# Lab notebook: an antibody Fv against the PTS glucose-specific EIICBA component

The target is the PTS system glucose-specific EIICBA component from Actinomycetes.

Target sequence: MSKVDQILAGLGGPGNIVEVEGCITRLRVEVKDPQQVDQPALKSAGAHGVVMAGNAVQVVVGPTADALAEDINDLL

Starting design, heavy and light chains: VH: QVQLVQSGAEVRKPGASVKVSCKASGDSFSLSYISWVRQAPGQGLEWMGGIIVIFGFTNYAQAFQGRVTITANESTSTAYMELSSLRSEDTAIYYCARLDLFKEGLHYWGAGTLVTVSS VL: DIQMTQSPSTLSASIGDRVTITCRASEGISNDTAWYQQKPGKAPKLLIYKYNNLNSGAPSRFSGSGSGTDFTLTISSLQPDDFATYYCQQDSHDTLTFGGGTKLEIK

The predicted pose of the binder on its target:
Amino acid sequence: MSKVDQILAGLGGPGNIVEVEGCITRLRVEVKDPQQVDQPALKSAGAHGVVMAGNAVQVVVGPTADALAEDINDLL
Amino acid sequence: QVQLVQSGAEVRKPGASVKVSCKASGDSFSLSYISWVRQAPGQGLEWMGGIIVIFGFTNYAQAFQGRVTITANESTSTAYMELSSLRSEDTAIYYCARLDLFKEGLHYWGAGTLVTVSS
Amino acid sequence: DIQMTQSPSTLSASIGDRVTITCRASEGISNDTAWYQQKPGKAPKLLIYKYNNLNSGAPSRFSGSGSGTDFTLTISSLQPDDFATYYCQQDSHDTLTFGGGTKLEIK
């Protein structure tokens, strides 16, 4: 299971994602249902941290954030 | 209301270190990215690095990697930038700037701290 | 690190003119450009974020546009208060990068 697939699963799958963009070491994500976000799974996928405010999710992934965001958006 | 209050002007000799503080007011310091930006006399803005406060996660500009250390203390709502091995080219105004993690852009800026490096 | 090439470095214009300032990023990143205004002796102030969003409190005569690697700041009708230096800024990967600045001089 690729890092991209693990992050997608941790976000609740492609059907739970409204928007993903990369920004300075992190993914900025809007989700449909924040209760489907699995923070332990995101940390196991290599996230340095996860923070949420309502449907907004920040996943700290380091220097690969833009590449991960692009790969995730290709799968949506 | 968000305010960033920076420590006072510093004078250092070449080879020394300097540590500048940036105290934030208002809620949600933990959900901040605190960025440090300097400006030498008559020059443009130069980003040095920043910290995601809640995780202590730092990132640095390549030009400053190895010389700059950025930290934060959540209990005092204060971020710090320490620059070592100072030289005259480091004479500048050092700004801290804050953004909320869920917003874009550096929305709040300190007034700056003048650091003068002279022999 | 991404480099931002900002032009022109100095611009002279008259009150009422339409002014454009451009930034080019060294590689394509989507909509992460911001614009700042700085007056002498003051900290920078955010004008535009996410390339085209006007920051609260910024005058409506300021607008941003662009795509790919090329971004612009436009002042639709220059006012005396707009004498300042303007910086673009891009965030990408794990860095922030400022353009070299444009000093706007009012004739």
């Amino acid at each position: 299971m690729s890092k991209v697939d693990q992050i997608l699963a941790g976000l609740g799958g492609p059907g739970n994602i409204v928007e993903v963009e990369g920004c300075i070491t992190r993914l900025r994500v809007e989700v449909k249902d924040p209760q489907q976000v699995d923070q332990p799974a995101l940390k196991s996928a290599g996230a340095h941290g996860v923070v949420m405010a309502g449907n907004a999710v920040q996943v700290v992934v380091g220097p690969t954030a833009d590449a991960l965001a692009e790969d995730i958006n290709d799968l949506l | 209301q968000v305010q960033l209050v920076q420590s006072g002007a510093e004078v250092r000799k070449p080879g020394a270190s300097v540590k500048v503080s940036c105290k934030a007011s208002g809620d949600s310091f933990s959900l901040s990215y605190i960025s440090w930006v300097r400006q030498a006399p008559g020059q443009g803005l130069e980003w040095m690095g920043g910290i995601i406060v809640i995780f202590g996660f730092t990132n640095y500009a390549q030009a400053f990697q190895g010389r700059v250390t950025i930290t934060a203390n959540e209990s005092t709502s204060t971020a710090y930038m320490e620059l070592s091995s100072l030289r005259s080219e480091d004479t500048a105004i050092y700004y801290c700037a804050r953004l909320d993690l869920f917003k874009e852009g550096l929305h709040y800026w300190g007034a700056g701290t003048l650091v003068t490096v002279s022999s | 690190d991404i480099q931002m090439t900002q032009s022109p470095s100095t611009l002279s214009a008259s009150i009422g003119d339409r002014v454009t300032i451009t930034c080019r990023a060294s590689e394509g990143i989507s909509n992460d450009t911001a614009w700042y205004q700085q007056k002498p002796g003051k900290a920078p102030k955010l004008l535009i974020y996410k390339y085209n969003n006007l920051n609260s409190g910024a005058p409506s005569r300021f607008s941003g546009s662009g795509s790919g690697t090329d971004f612009t700041l436009t002042i639709s009708s220059l006012q005396p208060d707009d004498f300042a230096t303007y910086y673009c800024q891009q965030d990408s990967h794990d860095t922030l990068t400022f353009g070299g600045g444009t000093k706007l001089e009012i004739k």

Every structure and every outcome below is computed from predicted models; nothing here has been measured.

## 1. Heavy L101D with light K50H

The first candidate carries two mutations, L to D at position 101 of heavy CDR-H3 and K to H at position 50 of light CDR-L2 (numbering runs sequentially along each chain). It ranks far lower than the reference, which is the starting design and stays so. In the reference, heavy L101 lies against target R26 and its backbone hydrogen-bonds to target Q58, while light K50 forms a salt bridge with target E21. The candidate's pose is too uncertain to read new contacts. Histidine is mostly neutral near physiological pH, so a weakened ion pair with E21 may contribute, but the two mutations cannot be separated.

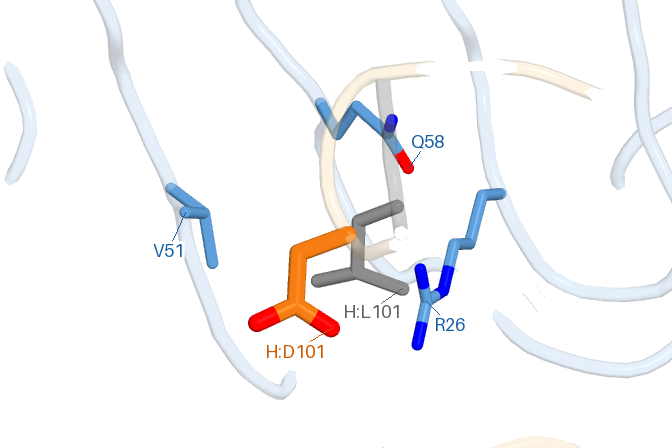
Heavy L101D, with the old side chain in gray, the new one in orange and target residues R26, V51 and Q58 in blue. The close-ups each come from a single predicted structure, whose polar contacts are dashed; only those that persist from model to model count as bonds in the text.

## 2. Heavy F102Y

This candidate changes F to Y at position 102 in heavy CDR-H3. It is predicted to destabilize the complex strongly, and the reference is kept. F102 sits among target V51, M52, A53, A56 and Q58, a mostly nonpolar patch. The model does not place Y102 reliably. A likely reason is that tyrosine brings a polar hydroxyl to a surface that offers mainly greasy contact.

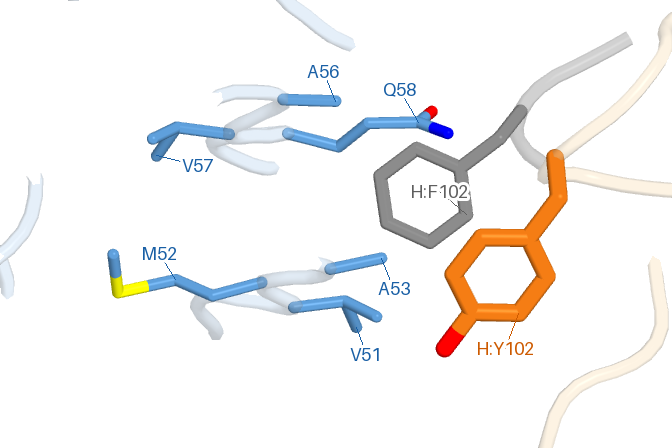
Heavy F102Y, drawn with target residues V51, M52, A53, A56, V57 and Q58.

## 3. Heavy Y33Q with heavy I52T

Two heavy-chain mutations come together: Y to Q at position 33 in CDR-H1 and I to T at position 52 in CDR-H2. The expected affinity drops sharply, so the reference does not change. Before mutation, Y33 rests on target I24 and I52 on target V60. Neither new side chain has a dependable position. Both replacements are more polar or smaller than what they replace, which probably suits these two aliphatic target residues less well; which mutation matters more is unknown.

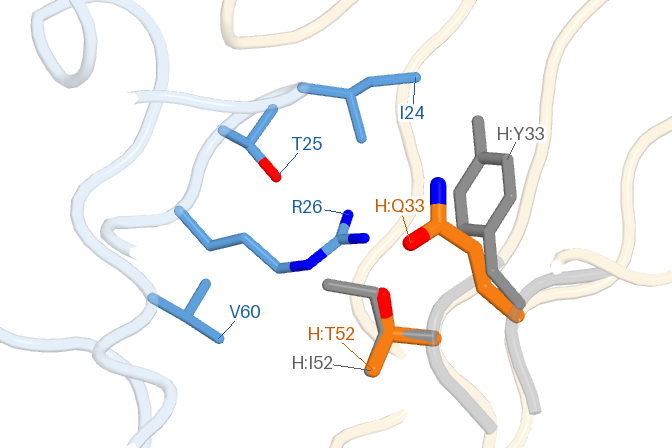
Heavy I52T and Y33Q, laid onto the earlier design's pose, with target residues I24, T25, R26 and V60.

## 4. Heavy I52V with heavy F55H

Here I becomes V at position 52 and F becomes H at position 55, both in heavy CDR-H2. The candidate ranks far below the reference, which carries on unchanged. I52 touches target V60, and F55 covers target G49, V50, V51 and V60. The new contacts cannot be read with confidence. Histidine is more polar than phenylalanine, a plausible handicap against the valines, though the I52V mutation may share the blame.

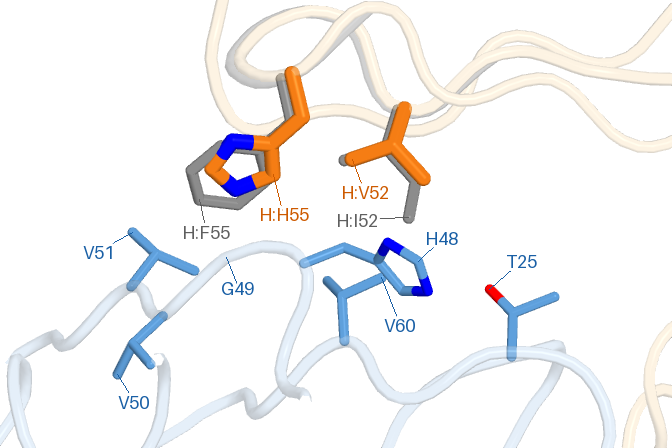
Heavy F55H and I52V, laid onto the earlier design's pose, with target residues T25, H48, G49, V50, V51 and V60.

## 5. Heavy L99M

A single mutation, L to M at position 99 in heavy CDR-H3, leaves the ranking essentially level. The reference is retained. L99 only grazes target R26, and M99 makes similarly light contact with R26 and R28. Swapping one flexible nonpolar side chain for another probably changes little at this edge, where the target presents positive charge.

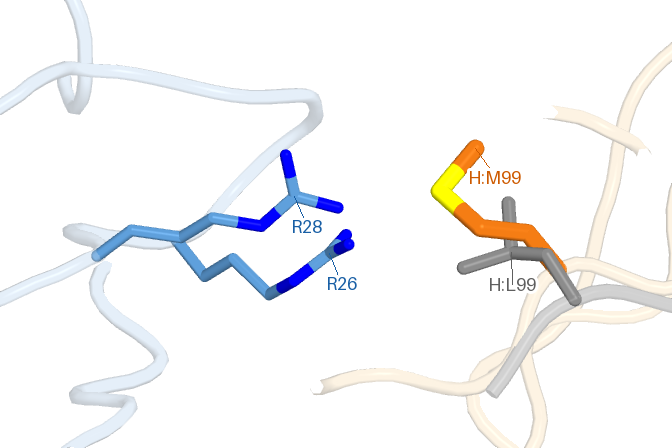
Heavy L99M, drawn with target residues R26 and R28.

## 6. Heavy F102M

Position 102 in heavy CDR-H3 is tried again, now F to M. The candidate ranks lower, and the reference stays in place. The phenylalanine's contacts with target V51, M52, A53, A56 and Q58 are the ones at stake, and the methionine has no reliable modelled pose. Methionine is nonpolar but not aromatic, so greasiness alone may not be enough here.

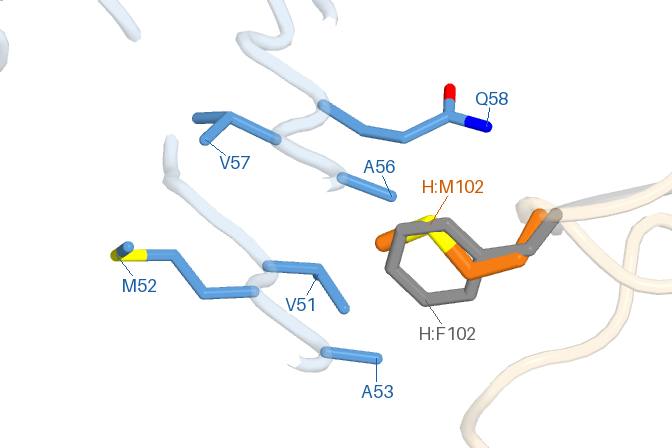
Heavy F102M, drawn with target residues V51, M52, A53, A56, V57 and Q58.

## 7. Heavy F57W with light S92I

This candidate pairs F to W at position 57 in heavy CDR-H2 with S to I at position 92 in light CDR-L3. It is expected to reduce affinity, and the reference holds. F57 contacts target T25, H48, V60 and G62; S92 hydrogen-bonds to target D66. No trustworthy arrangement emerges for either replacement. Isoleucine's side chain cannot make a hydrogen bond, so the link to D66 is a likely casualty, but the bulkier tryptophan could matter as well.

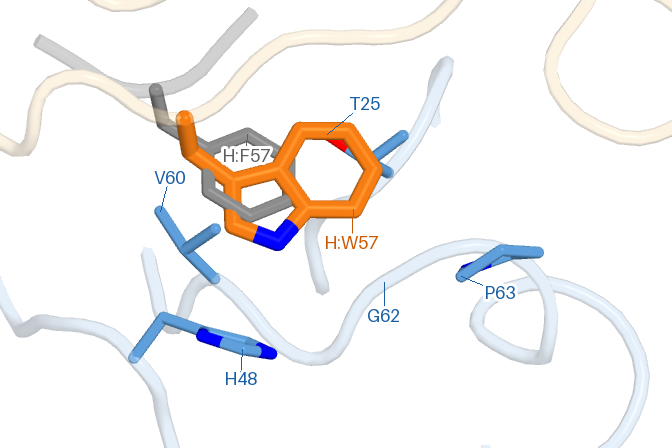
Heavy F57W, drawn with target residues T25, H48, V60, G62 and P63.

## 8. Heavy F57Y with light D94A

Now F becomes Y at heavy position 57 in CDR-H2, and D becomes A at light position 94 in CDR-L3. The pair is predicted to stabilize the complex, and this candidate becomes the reference. Y57 keeps the contacts with target T25, H48 and V60 but loses the one with G62. A94 still touches target P63, and heavy I52 adds contact with target R26. Removing a charge beside a nonpolar proline may help, yet the gain belongs to the pair as tested.

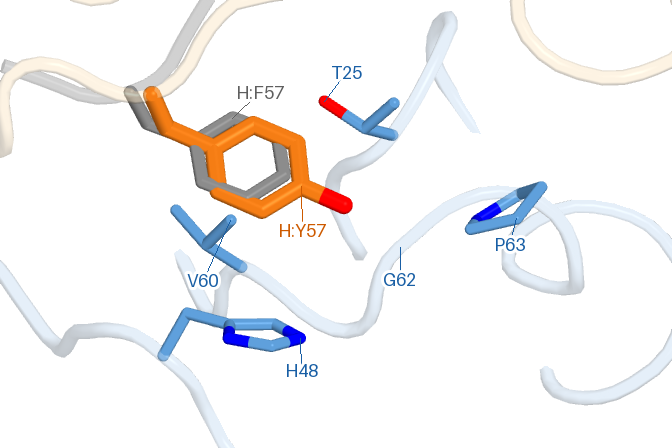
Heavy F57Y, drawn with target residues T25, H48, V60, G62 and P63.

## 9. Heavy F55Y with heavy L101F

The mutations are F to Y at position 55 in heavy CDR-H2 and L to F at position 101 in heavy CDR-H3. The result is a large predicted loss, and the reference from trial 8 remains. There, F55 covers target G49, V50 and V60, while L101 contacts R26 and Q58 and its backbone hydrogen-bonds to R28 and Q58. The candidate's own contacts are unresolved. A tyrosine hydroxyl near the valines, or a bulkier ring at 101, could be responsible; this test does not distinguish them.

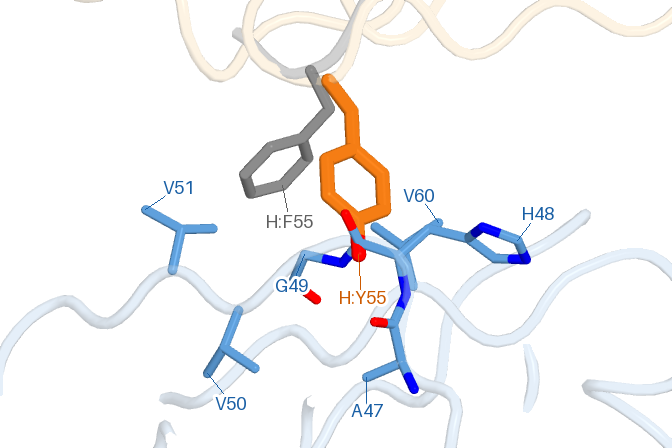
Heavy F55Y, laid onto the earlier design's pose, with target residues A47, H48, G49, V50, V51 and V60.

## 10. Heavy F102V with light L96F

F to V at heavy position 102 is combined with L to F at light position 96, in CDR-H3 and CDR-L3. The candidate ranks far lower, leaving the reference as it was. Heavy F102 fills the patch formed by target V51, M52, A53, A56 and Q58, and light L96 touches target I24. Neither replacement settles into a confident pose. Valine is much smaller than phenylalanine and would be expected to cover less of that patch, though L96F may add to the loss.

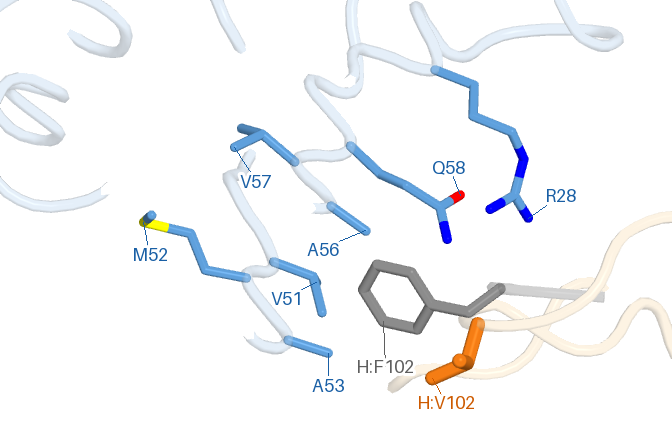
Heavy F102V, drawn with target residues R28, V51, M52, A53, A56, V57 and Q58.

## 11. Heavy E104Y

One mutation, E to Y at position 104 in heavy CDR-H3, ranks higher and becomes the reference. E104 makes a salt bridge with target R28 but also sits near target E21, which has the same charge. Y104 instead hydrogen-bonds to E21 and lies against R28. Elsewhere, the backbones of heavy L101, heavy K103 and light H93 gain hydrogen bonds to R26, R28 and I24, while light K50 loses its salt bridge with E21 and heavy I52 its contact with R26. Relief of the repulsion from E21 is the likeliest benefit.

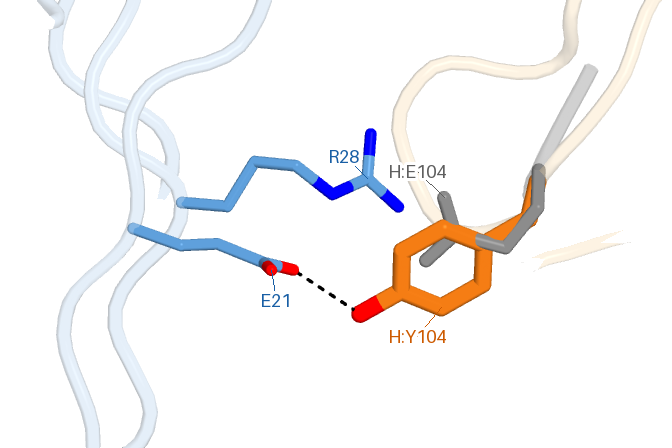
Heavy E104Y, drawn with target residues E21 and R28.

## 12. Heavy L99E with light A94D

This candidate has L to E at position 99 in heavy CDR-H3 and A to D at position 94 in light CDR-L3, restoring the starting residue at 94. It is expected to reduce affinity, so the reference is not replaced. E99 trades light contact with target C23 and R26 for salt bridges with R26 and R28, and D94 still touches P63. Light K50 regains its salt bridge with E21, but heavy L101 and light H93 lose backbone hydrogen bonds to R26 and I24. A charge facing proline may be unhelpful, though the contacts do not settle the cause.

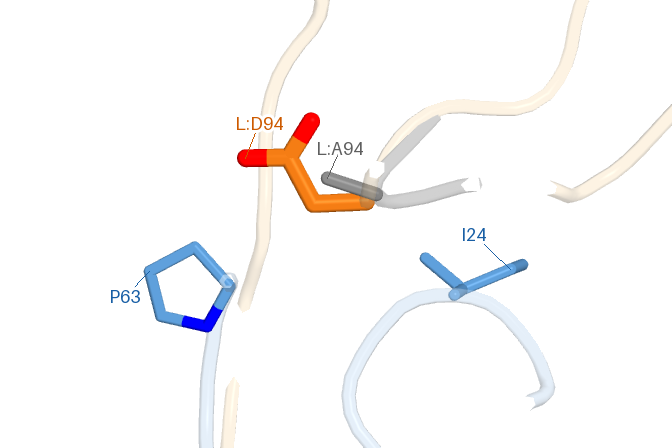
Light A94D, drawn with target residues I24 and P63.

## 13. Heavy Y33S with heavy F55T

Y to S at position 33 in heavy CDR-H1 joins F to T at position 55 in heavy CDR-H2. The candidate ranks lower, and the reference stands. Y33 gives up its contact with target I24, since S33 reaches nothing steadily. F55 had covered target G49, V50, V51 and V60, whereas T55 only brushes H48, G49 and V60. New contacts from heavy I52 to R26 and heavy L101 to Q58 do not make up the difference. Two small side chains in place of two aromatic ones probably leave too little nonpolar contact.

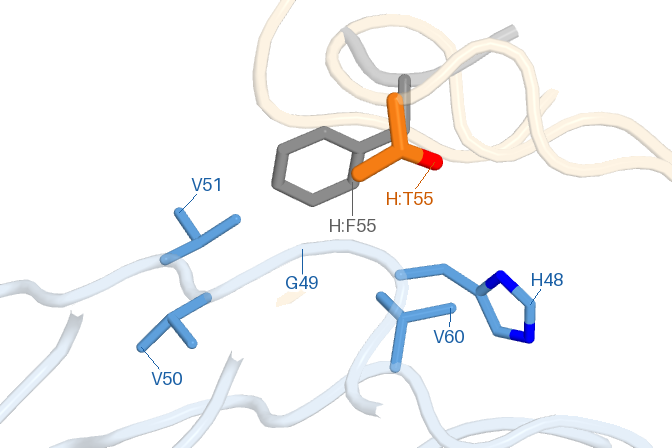
Heavy F55T, drawn with target residues H48, G49, V50, V51 and V60.

## 14. Heavy F102V with light H93M

F to V at heavy position 102 returns, this time beside H to M at light position 93 in CDR-L3. The predicted loss is large, and the reference is unchanged. Besides F102's contacts with target V51, M52, A53, A56 and Q58, the reference has light H93 hydrogen-bonding to D66 through its side chain and to I24 through its backbone. The model gives no clear view of either replacement. Methionine is a poor substitute for histidine's hydrogen bond to D66, and the smaller valine may also cost contact.

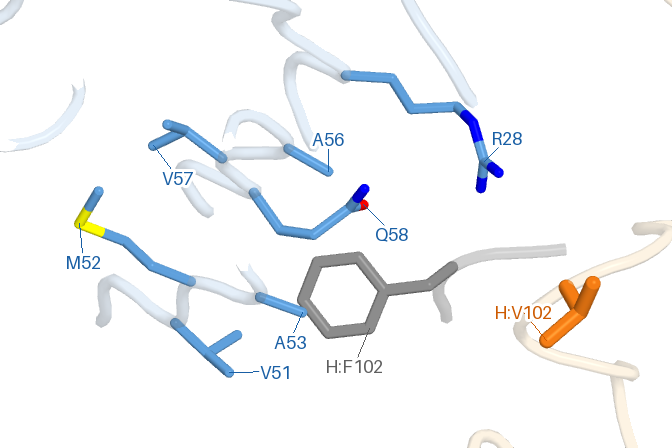
Heavy F102V, laid onto the earlier design's pose, with target residues R28, V51, M52, A53, A56, V57 and Q58.

## 15. Heavy Y57F with heavy F102Y

The two mutations are Y back to F at position 57 in heavy CDR-H2 and F to Y at position 102 in heavy CDR-H3. Together they are predicted to destabilize the complex strongly; the reference persists. F57 keeps Y57's contacts and adds target G62. Y102 retains A53, A56 and Q58 but loses V51 and M52, while its backbone gains a hydrogen bond to R28. Light K50 and H93 also exchange some polar partners. The reduced nonpolar contact at 102 is the probable weakness, in line with the same mutation tested alone in trial 2.

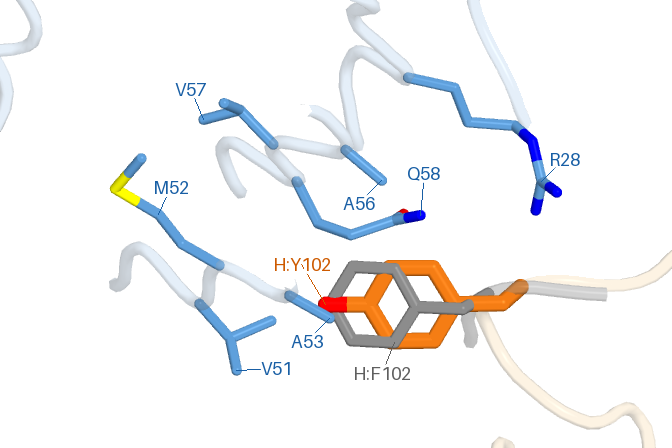
Heavy F102Y, drawn with target residues R28, V51, M52, A53, A56, V57 and Q58.

## 16. Heavy L99E with light D32L

L to E at heavy position 99 in CDR-H3 now accompanies D to L at light position 32 in CDR-L1. The candidate ranks higher and is the new reference. E99 again forms salt bridges with target R26 and R28, where L99 had made only light contact. D32 had sat near the like-charged E21; L32 contacts E21 and C23 instead. Heavy L101 loses its backbone hydrogen bond to R26. Better charge matching on both sides is a reasonable explanation, with the credit shared.

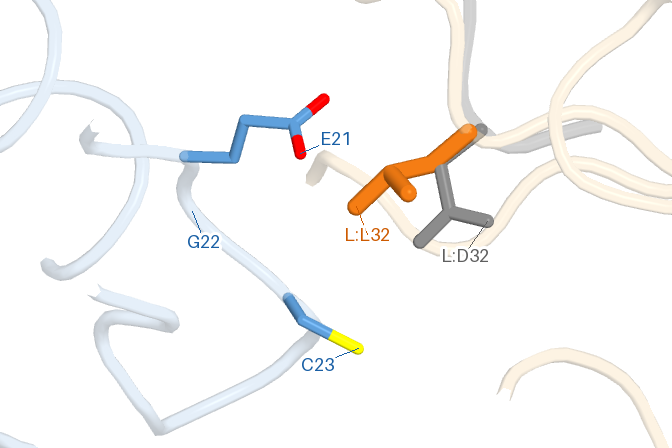
Light D32L, drawn with target residues E21, G22 and C23.

## 17. Light S30N

S to N at position 30 in light CDR-L1 produces no meaningful change in rank, so the reference from trial 16 is kept. S30 has no steady contact with the target, and N30 merely skims E21. Light D91 gains contact with C23, but light L32 loses its own, and heavy L101 loses a backbone hydrogen bond to R28. The small gains and losses may roughly cancel.

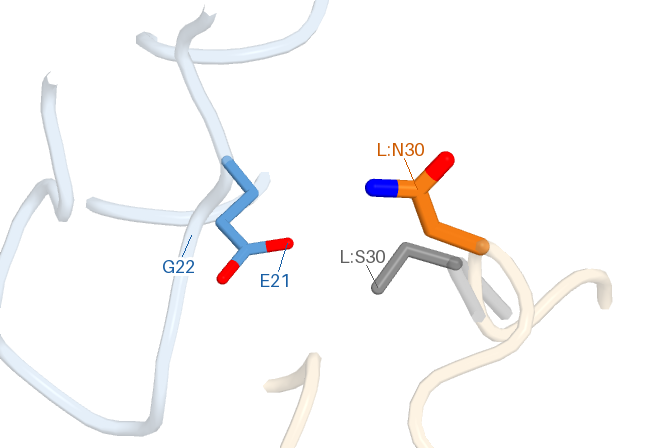
Light S30N, drawn with target residues E21 and G22.

## The best design

The candidate from trial 16 is the best overall and ranks far higher than the starting design. It carries heavy F57Y, L99E and E104Y with light D32L and D94A.

Best design, heavy and light chains: VH: QVQLVQSGAEVRKPGASVKVSCKASGDSFSLSYISWVRQAPGQGLEWMGGIIVIFGYTNYAQAFQGRVTITANESTSTAYMELSSLRSEDTAIYYCAREDLFKYGLHYWGAGTLVTVSS VL: DIQMTQSPSTLSASIGDRVTITCRASEGISNLTAWYQQKPGKAPKLLIYKYNNLNSGAPSRFSGSGSGTDFTLTISSLQPDDFATYYCQQDSHATLTFGGGTKLEIK

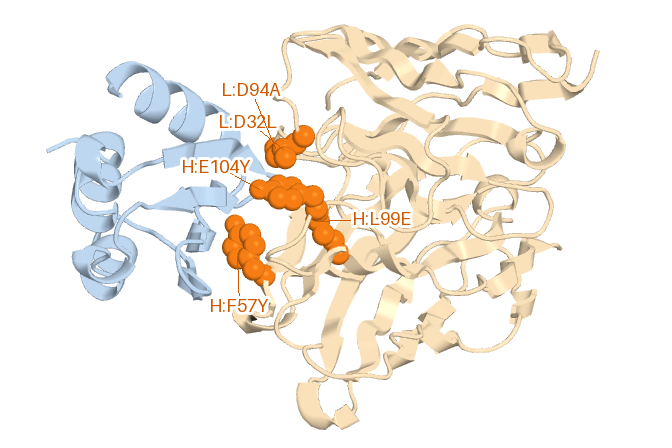
The whole final complex, target in pale blue and binder in pale orange, with side chains that differ from the start as orange spheres.

## What this target wants from a binder

The predictions favor a nonpolar aromatic anchor at heavy 102, against target V51, M52, A53, A56 and Q58. Phenylalanine is preferred: tyrosine and methionine each rank lower alone, and valine fails in both pairs that include it. Heavy F55 appears to play a similar part over G49, V50, V51 and V60, but its replacements were always tested with a second mutation. The same caution applies to keeping heavy Y33 near I24 and heavy I52 near V60.

Around this greasy core, charge deserves attention. Target R26 and R28 appear to welcome an acid at heavy 99, although L99E succeeds only alongside D32L and not alongside A94D. Near target E21, the models favor avoiding acids: tyrosine at heavy 104 helps by itself, and leucine at light 32 helps within its pair. Light K50, which can pair with E19 or E21, and light H93, which bonds to D66, look worth keeping, though neither was tested alone.

Small, uncharged alanine at light 94, beside P63, and tyrosine at heavy 57 belong to the best design, but their separate contributions remain open.